# Side-chain replacements in a nanobody against an EthD domain protein

The target is an EthD domain-containing protein from Pseudomonadota.

Target sequence: MYMVAFCYPNGEARKFDYEHLVNRHLPLGVGLTHKHLEIKPLKIVAYFPVHGPNNKEDSSPYSAITNVYFEKKEEAEKFLGLFDVEEAARLLSEDFPNYTPGPPSVLMARVTEITDMDALVDQFVQTQ

Starting nanobody, numbered sequentially along the chain: QVKLEESGGGLVQAGGSLRLSCAASGSLSRFFWVGWFRQAPGKEREFVADIAKSERVKYYADSVKGRFTIYRDNYKNTVYLQMNSLKPEDTAVYYCNAHSMREAKTYWGQGTQVTVSS

A model of the two together, with the target as the first chain:
Amino acid sequence: MYMVAFCYPNGEARKFDYEHLVNRHLPLGVGLTHKHLEIKPLKIVAYFPVHGPNNKEDSSPYSAITNVYFEKKEEAEKFLGLFDVEEAARLLSEDFPNYTPGPPSVLMARVTEITDMDALVDQFVQTQ
Amino acid sequence: QVKLEESGGGLVQAGGSLRLSCAASGSLSRFFWVGWFRQAPGKEREFVADIAKSERVKYYADSVKGRFTIYRDNYKNTVYLQMNSLKPEDTAVYYCNAHSMREAKTYWGQGTQVTVSS
């Protein structure tokens, strides 16, 4: 499993619009991905930081992070090419000012899920 | 390998103007966002302006809105920052950057010094 992360910058003067992302931008992005690339993400997970580590004016370096998941590496690589499609690049970039204080940073990663915490605890106990 | 080279920095009196240029060694059209950051001594690098590939979407930091204008010339592979009504607070090293969505990668220039005297 592979994912593409969009890391939106922090903006002290402008606030990130979470409702616009979820209700407007994500349907636009998935729709354009399906229309032009004939693929769909497996899922999208959005992270909205609630405060910094010390619960004060310290802020996350990011206003939001959205992780877009694909089964295969080739699908994730194809998805990165969406921004070379004229219609998609135009419509997506024109929507960014409606919800984000700045353009997102992008990365692609291989995904490993670790879900059995009891097994990890058991491994620790066995080495004590 | 893409190289970004800034020019146009220098010393200017407050209220003056400068135009920064950033020349790309390859095709500028490969980059979805191209823009400028700045770093004053002892401070963190801060965002100044970005322009999208379509040239119609621009972002400015609040501190520079109305004074700075970003534009790109994909034909010349160059991004410009027109800086008007300069203030001493604008004194910094200005860095060009370019982001390729396809590569998921950001490229940085070496920086150009801007000094605004009162």

Every structure and every effect on binding described here is a computer prediction, not a measurement.

Mutant 1. The replacement R102H alters a nanobody CDR3 arginine that forms a salt bridge with target D84. The modelled interaction is essentially unchanged, and the starting design remains the parent sequence. Histidine makes a hydrogen bond to the same aspartate, which suggests that a polar partner can serve here without a full positive charge.

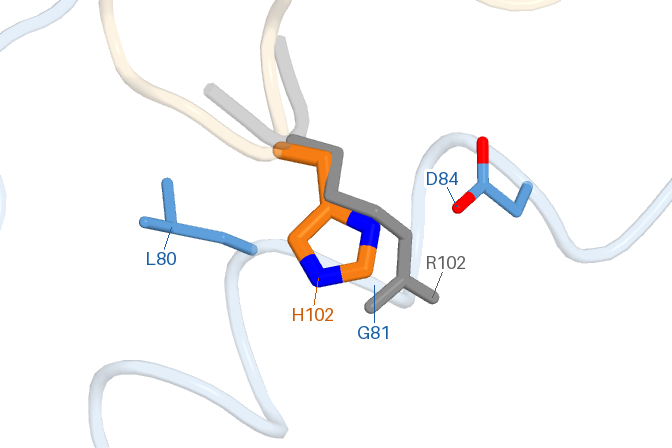
R102H near target L80, G81 and D84, with the old side chain in gray, the new one in orange and target residues in blue. Here and below, any dashes link polar atoms that lie close in one sampled model; the text follows the consensus of the predictions, so the two can differ.

Mutant 2. W33F in CDR1 is combined with R56T in CDR2. The tryptophan rests on target F96 and P103, while the arginine pairs with target E94 but lies near the like charge of target R90. The modelled interaction gets weaker, and the pair is set aside. No reliable binding arrangement emerges, so the loss cannot be traced to a particular contact or to either replacement.

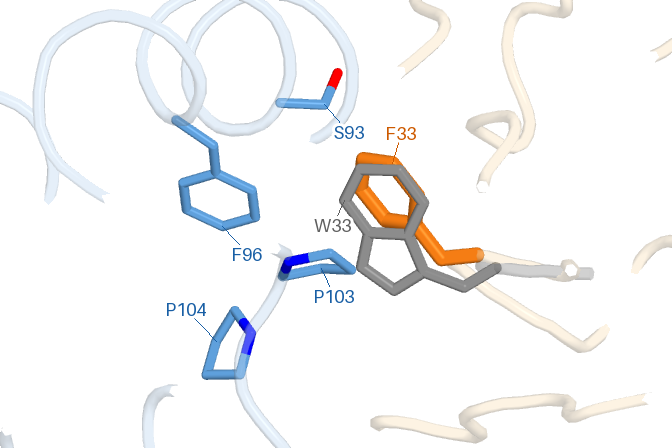
W33F with target S93, F96, P103 and P104.

Mutant 3. Two tyrosines are introduced, F32Y in CDR1 and H99Y in CDR3. F32 lies against target F83, A89, S93 and F96, whereas H99 only grazes target V106. The result is a weaker modelled interaction, and the parent sequence stays. The nanobody's placement becomes uncertain. A hydroxyl at position 32 may be hard to accommodate on that largely nonpolar patch, but the larger ring at 99 could also be responsible.

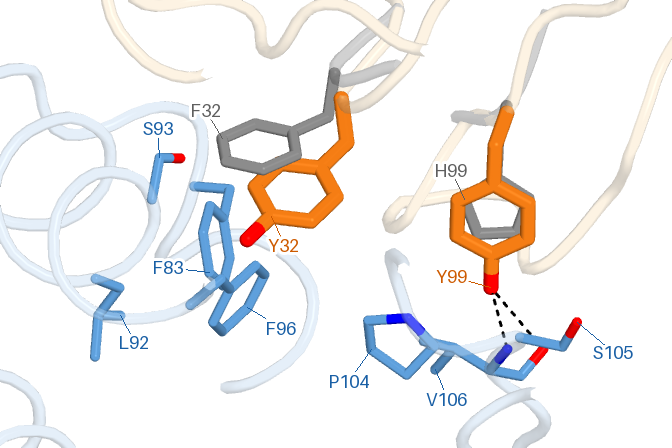
F32Y and H99Y with target F83, L92, S93, F96 and P104 to V106.

Mutant 4. S54T and R56F both fall in CDR2, where S54 brushes target S93 and R56 bridges to target E94. The modelled interaction holds about level, so neither is adopted. T54 makes only glancing contact with target R90 and S93, and F56 finds no lasting partner. The salt bridge appears dispensable in this setting, perhaps because removing the arginine also relieves its repulsion from R90.

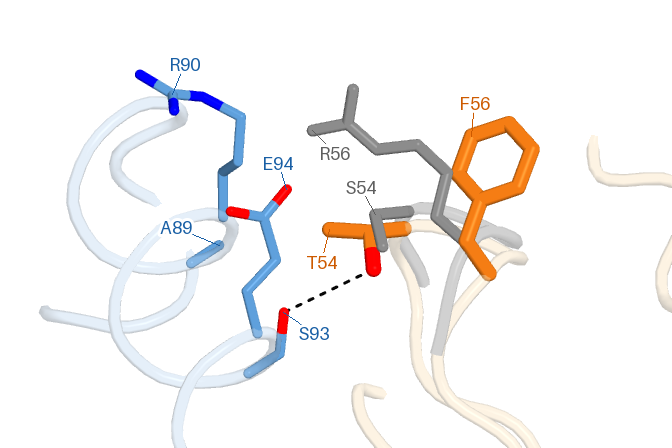
R56F and S54T with target A89, R90, S93 and E94.

Mutant 5. K53R in CDR2 accompanies A104M in CDR3. The lysine is at the fringe of target F83 and D84, and the alanine sits against V106 and L107 of a target strand. Little changes in the modelled interaction, and the parent sequence is retained. R53 hydrogen-bonds to the backbone of target F83 and D84 and forms a salt bridge with E86, while M104 reaches target L80, L107 and M108. The added contacts bring no net gain, possibly because immobilizing long, flexible side chains costs as much as it returns.

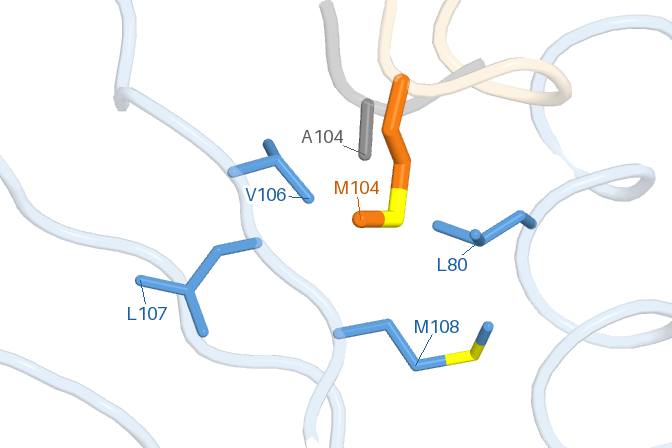
A104M with target L80, V106, L107 and M108.

Mutant 6. Neighboring CDR1 residues are made smaller by F32L and W33F. F32 covers target F83, A89, S93 and F96, and W33 meets target F96 and P103. The modelled interaction gets much stronger, and this mutant becomes the parent sequence. L32 keeps the partners of the phenylalanine, and F33 adds target S93 to those of the tryptophan. Nanobody M101 gains target P104, while nanobody D50, V57 and A104 lose touch with target P103, S93 and L107, respectively. The slimmer hydrophobic pair probably seats better against the helical surface. W33F also appears in the weaker mutant 2, so its value may depend on its companions, and the credit here belongs to the pair.

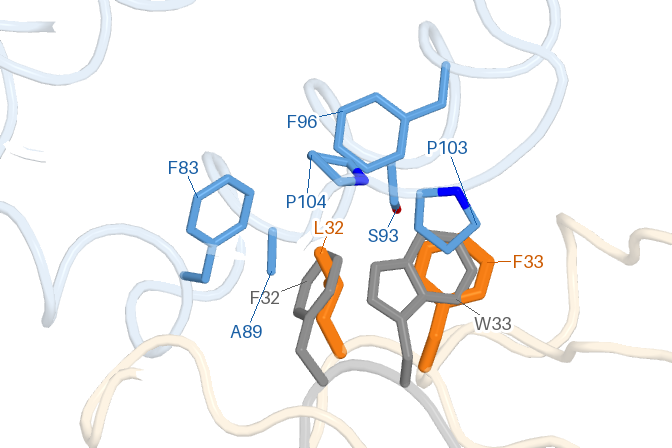
F32L and W33F with target F83, A89, S93, F96, P103 and P104.

Mutant 7. In CDR2, A52S changes a residue with no consistent target contact, and V57L changes one that leans on target E94 and P97. The modelled interaction becomes much weaker, and both are discarded. S52 still has no partner, and L57 trades target E94 for S93. Nanobody A104 regains target L107, but L32 loses target A89 and F96. The longer leucine may push the nanobody out of position and disturb CDR1, although an effect of the serine cannot be excluded.

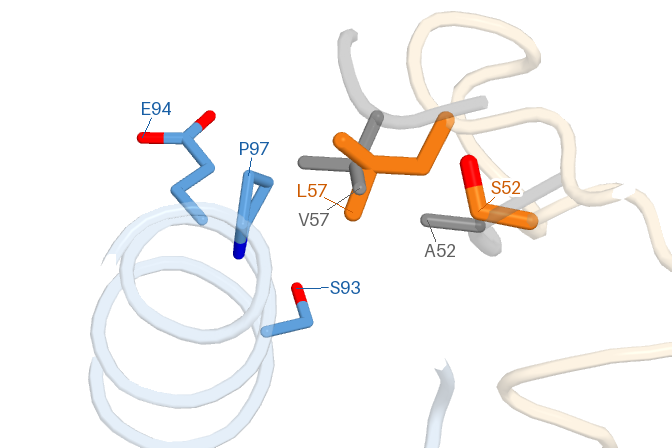
V57L and A52S with target S93, E94 and P97.

Mutant 8. H99L and R102S replace two polar CDR3 residues. In the current parent sequence, H99 lies along target S105 and V106 and hydrogen-bonds to the V106 backbone, while R102 pairs with target D84. Together they weaken the modelled interaction and are not kept. L99 only skims target P104, and S102 scarcely reaches target L80 and D84. Despite some new contacts elsewhere, nanobody L32 slips off target A89 and S93. Loss of the polar anchors is a likely cause, since leucine's side chain cannot hydrogen-bond and serine is probably too short to engage D84 as arginine and histidine do.

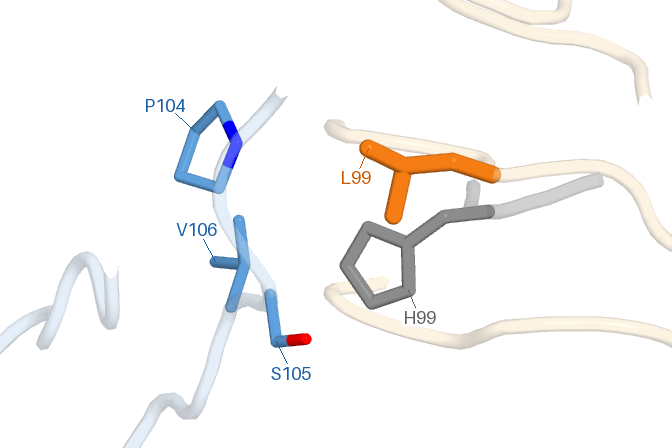
H99L with target P104, S105 and V106.

Mutant 9. The single replacement S54F puts an aromatic ring in place of a CDR2 serine that now just touches target E94. The modelled interaction gets weaker, leaving the parent sequence as it is. F54 settles against target E86, A89 and R90. However, nanobody R56 loses its salt bridge with target E94, nanobody V57 loses contact with it, and nanobody E55 moves up against that like-charged residue. Exchanging an attraction for a repulsion plausibly outweighs the new packing.

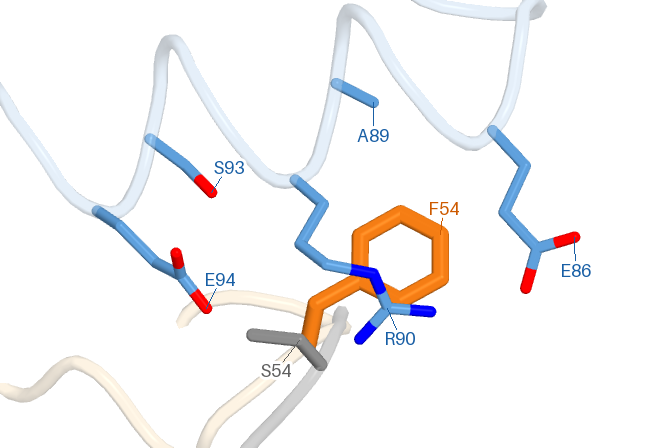
S54F with target E86, A89, R90, S93 and E94.

Mutant 10. T106S removes a methyl group from a CDR3 residue that has no regular contact with the target. A weaker modelled interaction follows, and threonine stays. The serine makes no steady contact either, and the only other difference is a new hydrogen bond from nanobody D62 to the backbone of target A13. The contacts do not explain this result.

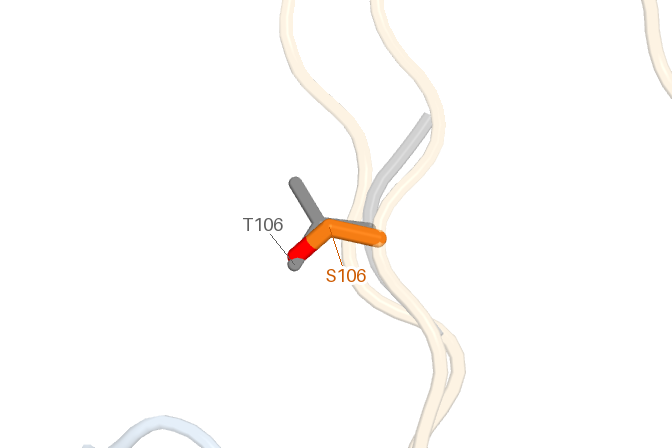
T106S, with no target residue close enough to be drawn.

Mutant 11. A52N is paired with R56T in CDR2. A52 has no steady partner, and R56 both packs against target E94 and forms a salt bridge with it. The modelled interaction gets stronger, and the pair enters the parent sequence. N52 hydrogen-bonds to target S93, which the shorter serine of mutant 7 does not do. T56 keeps contact with E94 through a hydrogen bond. Compact, neutral polar groups seem to suit this exposed part of the helix, though their separate contributions are unknown. Both replacements of mutant 2 are now present, in company with L32 and N52.

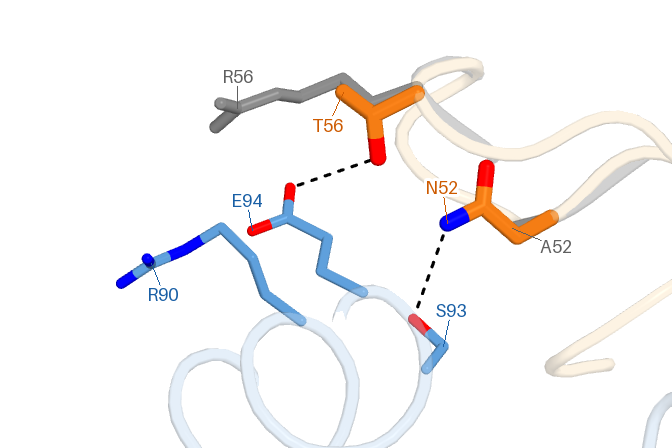
R56T and A52N with target R90, S93 and E94.

Mutant 12. L32H places a polar ring where the CDR1 leucine contacts target F83, A89, S93 and F96. The modelled interaction weakens sharply, so leucine is retained. H32 touches F83 and hydrogen-bonds to its backbone but abandons the rest of the patch. Although some packing appears elsewhere, nanobody T56 loses target E94, and nanobody Y59 loses its hydrogen bond to the backbone of target T100. This single replacement suggests that hydrophobic fit at position 32 helps to position the rest of the interface.

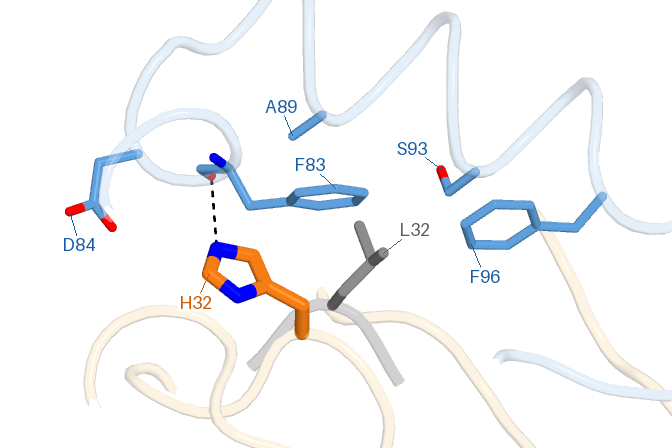
L32H with target F83, D84, A89, S93 and F96.

Mutant 13. S54F is made in the parent sequence that carries N52 and T56, where the serine still has only marginal contact with target E94. The modelled interaction gets stronger, and F54 is carried forward. The ring lies against target E86, A89 and R90, as in mutant 9, but the surrounding contacts survive. It probably covers the alanine and the aliphatic stems of the two charged residues. The opposite outcomes suggest that N52 and T56 hold CDR2 in a way that accommodates the ring, whereas A52 and R56 do not.

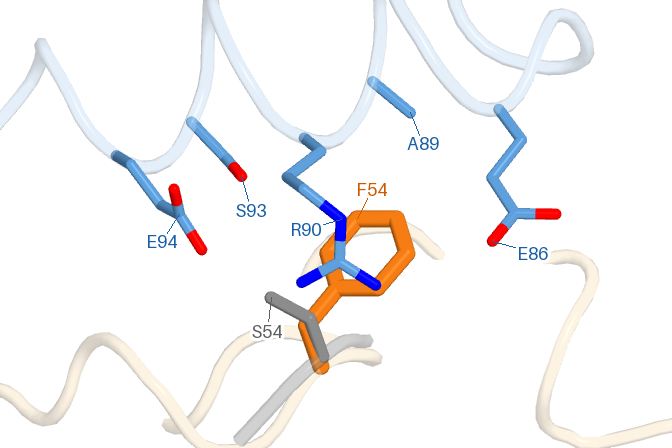
S54F with target E86, A89, R90, S93 and E94.

Mutant 14. L32R and F33L alter the CDR1 pair that together covers target F83, A89, S93, F96 and P103. The modelled interaction is far weaker, and the parent sequence stands. No dependable complex is predicted. Burying a charge on the nonpolar patch is a likely penalty, consistent with the effect of histidine at 32, but losing the ring at 33 may contribute.

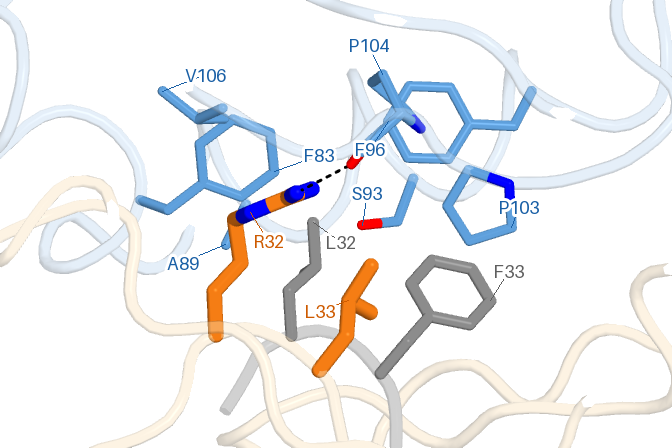
L32R and F33L with target F83, A89, S93, F96, P103, P104 and V106.

Mutant 15. S100N and A104V enlarge two CDR3 residues beside target V106, which the serine grazes and the alanine rests on. This makes the modelled interaction weaker, and neither is retained. N100 lightly touches target F83, and V104 shifts to target L107. Nanobody M101 gains target F96, but nanobody L32 loses it, while nanobody H99 and D62 lose packing with target S105 and E12, respectively. The pair may displace the loop. Bulk at 104 alone is an insufficient explanation, since methionine is tolerated in mutant 5.

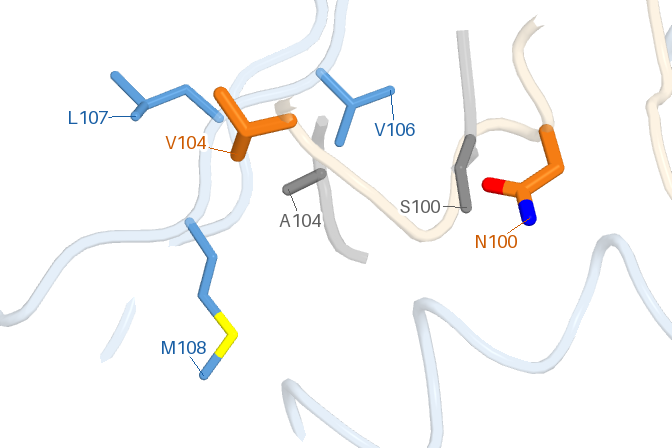
A104V and S100N with target V106, L107 and M108.

Mutant 16. L32F restores the original CDR1 residue on the patch formed by target F83, A89, S93 and F96, and Y59K changes CDR2. Y59 lies against target A13, P97 and P101 to P103 and hydrogen-bonds to the backbone of target T100. The modelled interaction gets much weaker, and both are rejected. The nanobody has no well-defined placement. Lysine is probably a poor substitute for a flat ring against prolines, and phenylalanine may undo part of the gain of mutant 6. The two effects cannot be separated.

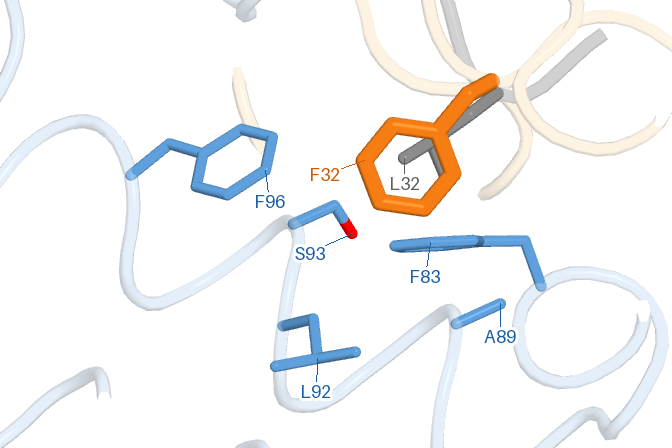
L32F with target F83, A89, L92, S93 and F96.

The best design is mutant 13, which carries F32L, W33F, A52N, S54F and R56T. Its modelled interaction is much stronger than that of the starting nanobody, and its interface is predicted with confidence.

Final sequence: QVKLEESGGGLVQAGGSLRLSCAASGSLSRFLFVGWFRQAPGKEREFVADINKFETVKYYADSVKGRFTIYRDNYKNTVYLQMNSLKPEDTAVYYCNAHSMREAKTYWGQGTQVTVSS

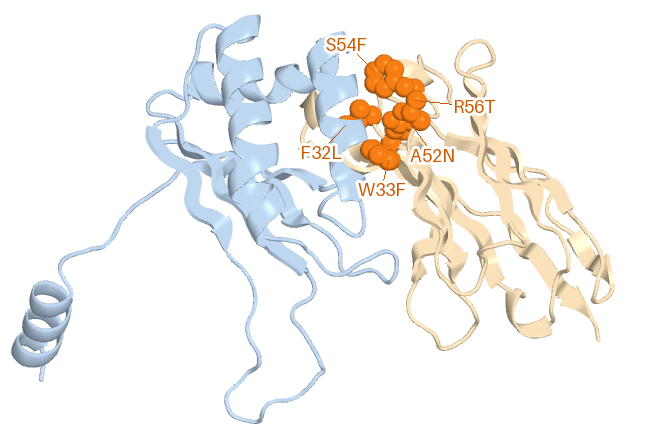
The whole final complex, with the target in pale blue, the nanobody in pale orange and the side chains that differ from the start as orange spheres.

For this target, the predictions favor a closely fitted hydrophobic center, with nanobody L32 and F33 on the surface formed by target F83, A89, S93, F96 and P103. In CDR2 they favor short, neutral hydrogen-bonding residues, N52 and T56, facing target S93 and E94. With those in place, an aromatic ring at 54 can cover target E86, A89 and R90.

The favored design also keeps nanobody V57 against target E94 and P97, and nanobody Y59 along the target's proline-rich loop. In CDR3, H99 hydrogen-bonds to the backbone of target V106, M101 packs against target F83, P104 and V106, and arginine or histidine at 102 engages target D84. The support for these positions is less direct, since most are changed only in pairs and M101 is never varied.

The predictions argue against polar or charged side chains at nanobody position 32, against removing the hydrogen-bonding groups at 99 and 102 together, and against bringing an acidic residue up to target E94. Extra contacts at the rim appear worthwhile only when the existing packing and hydrogen bonds stay intact.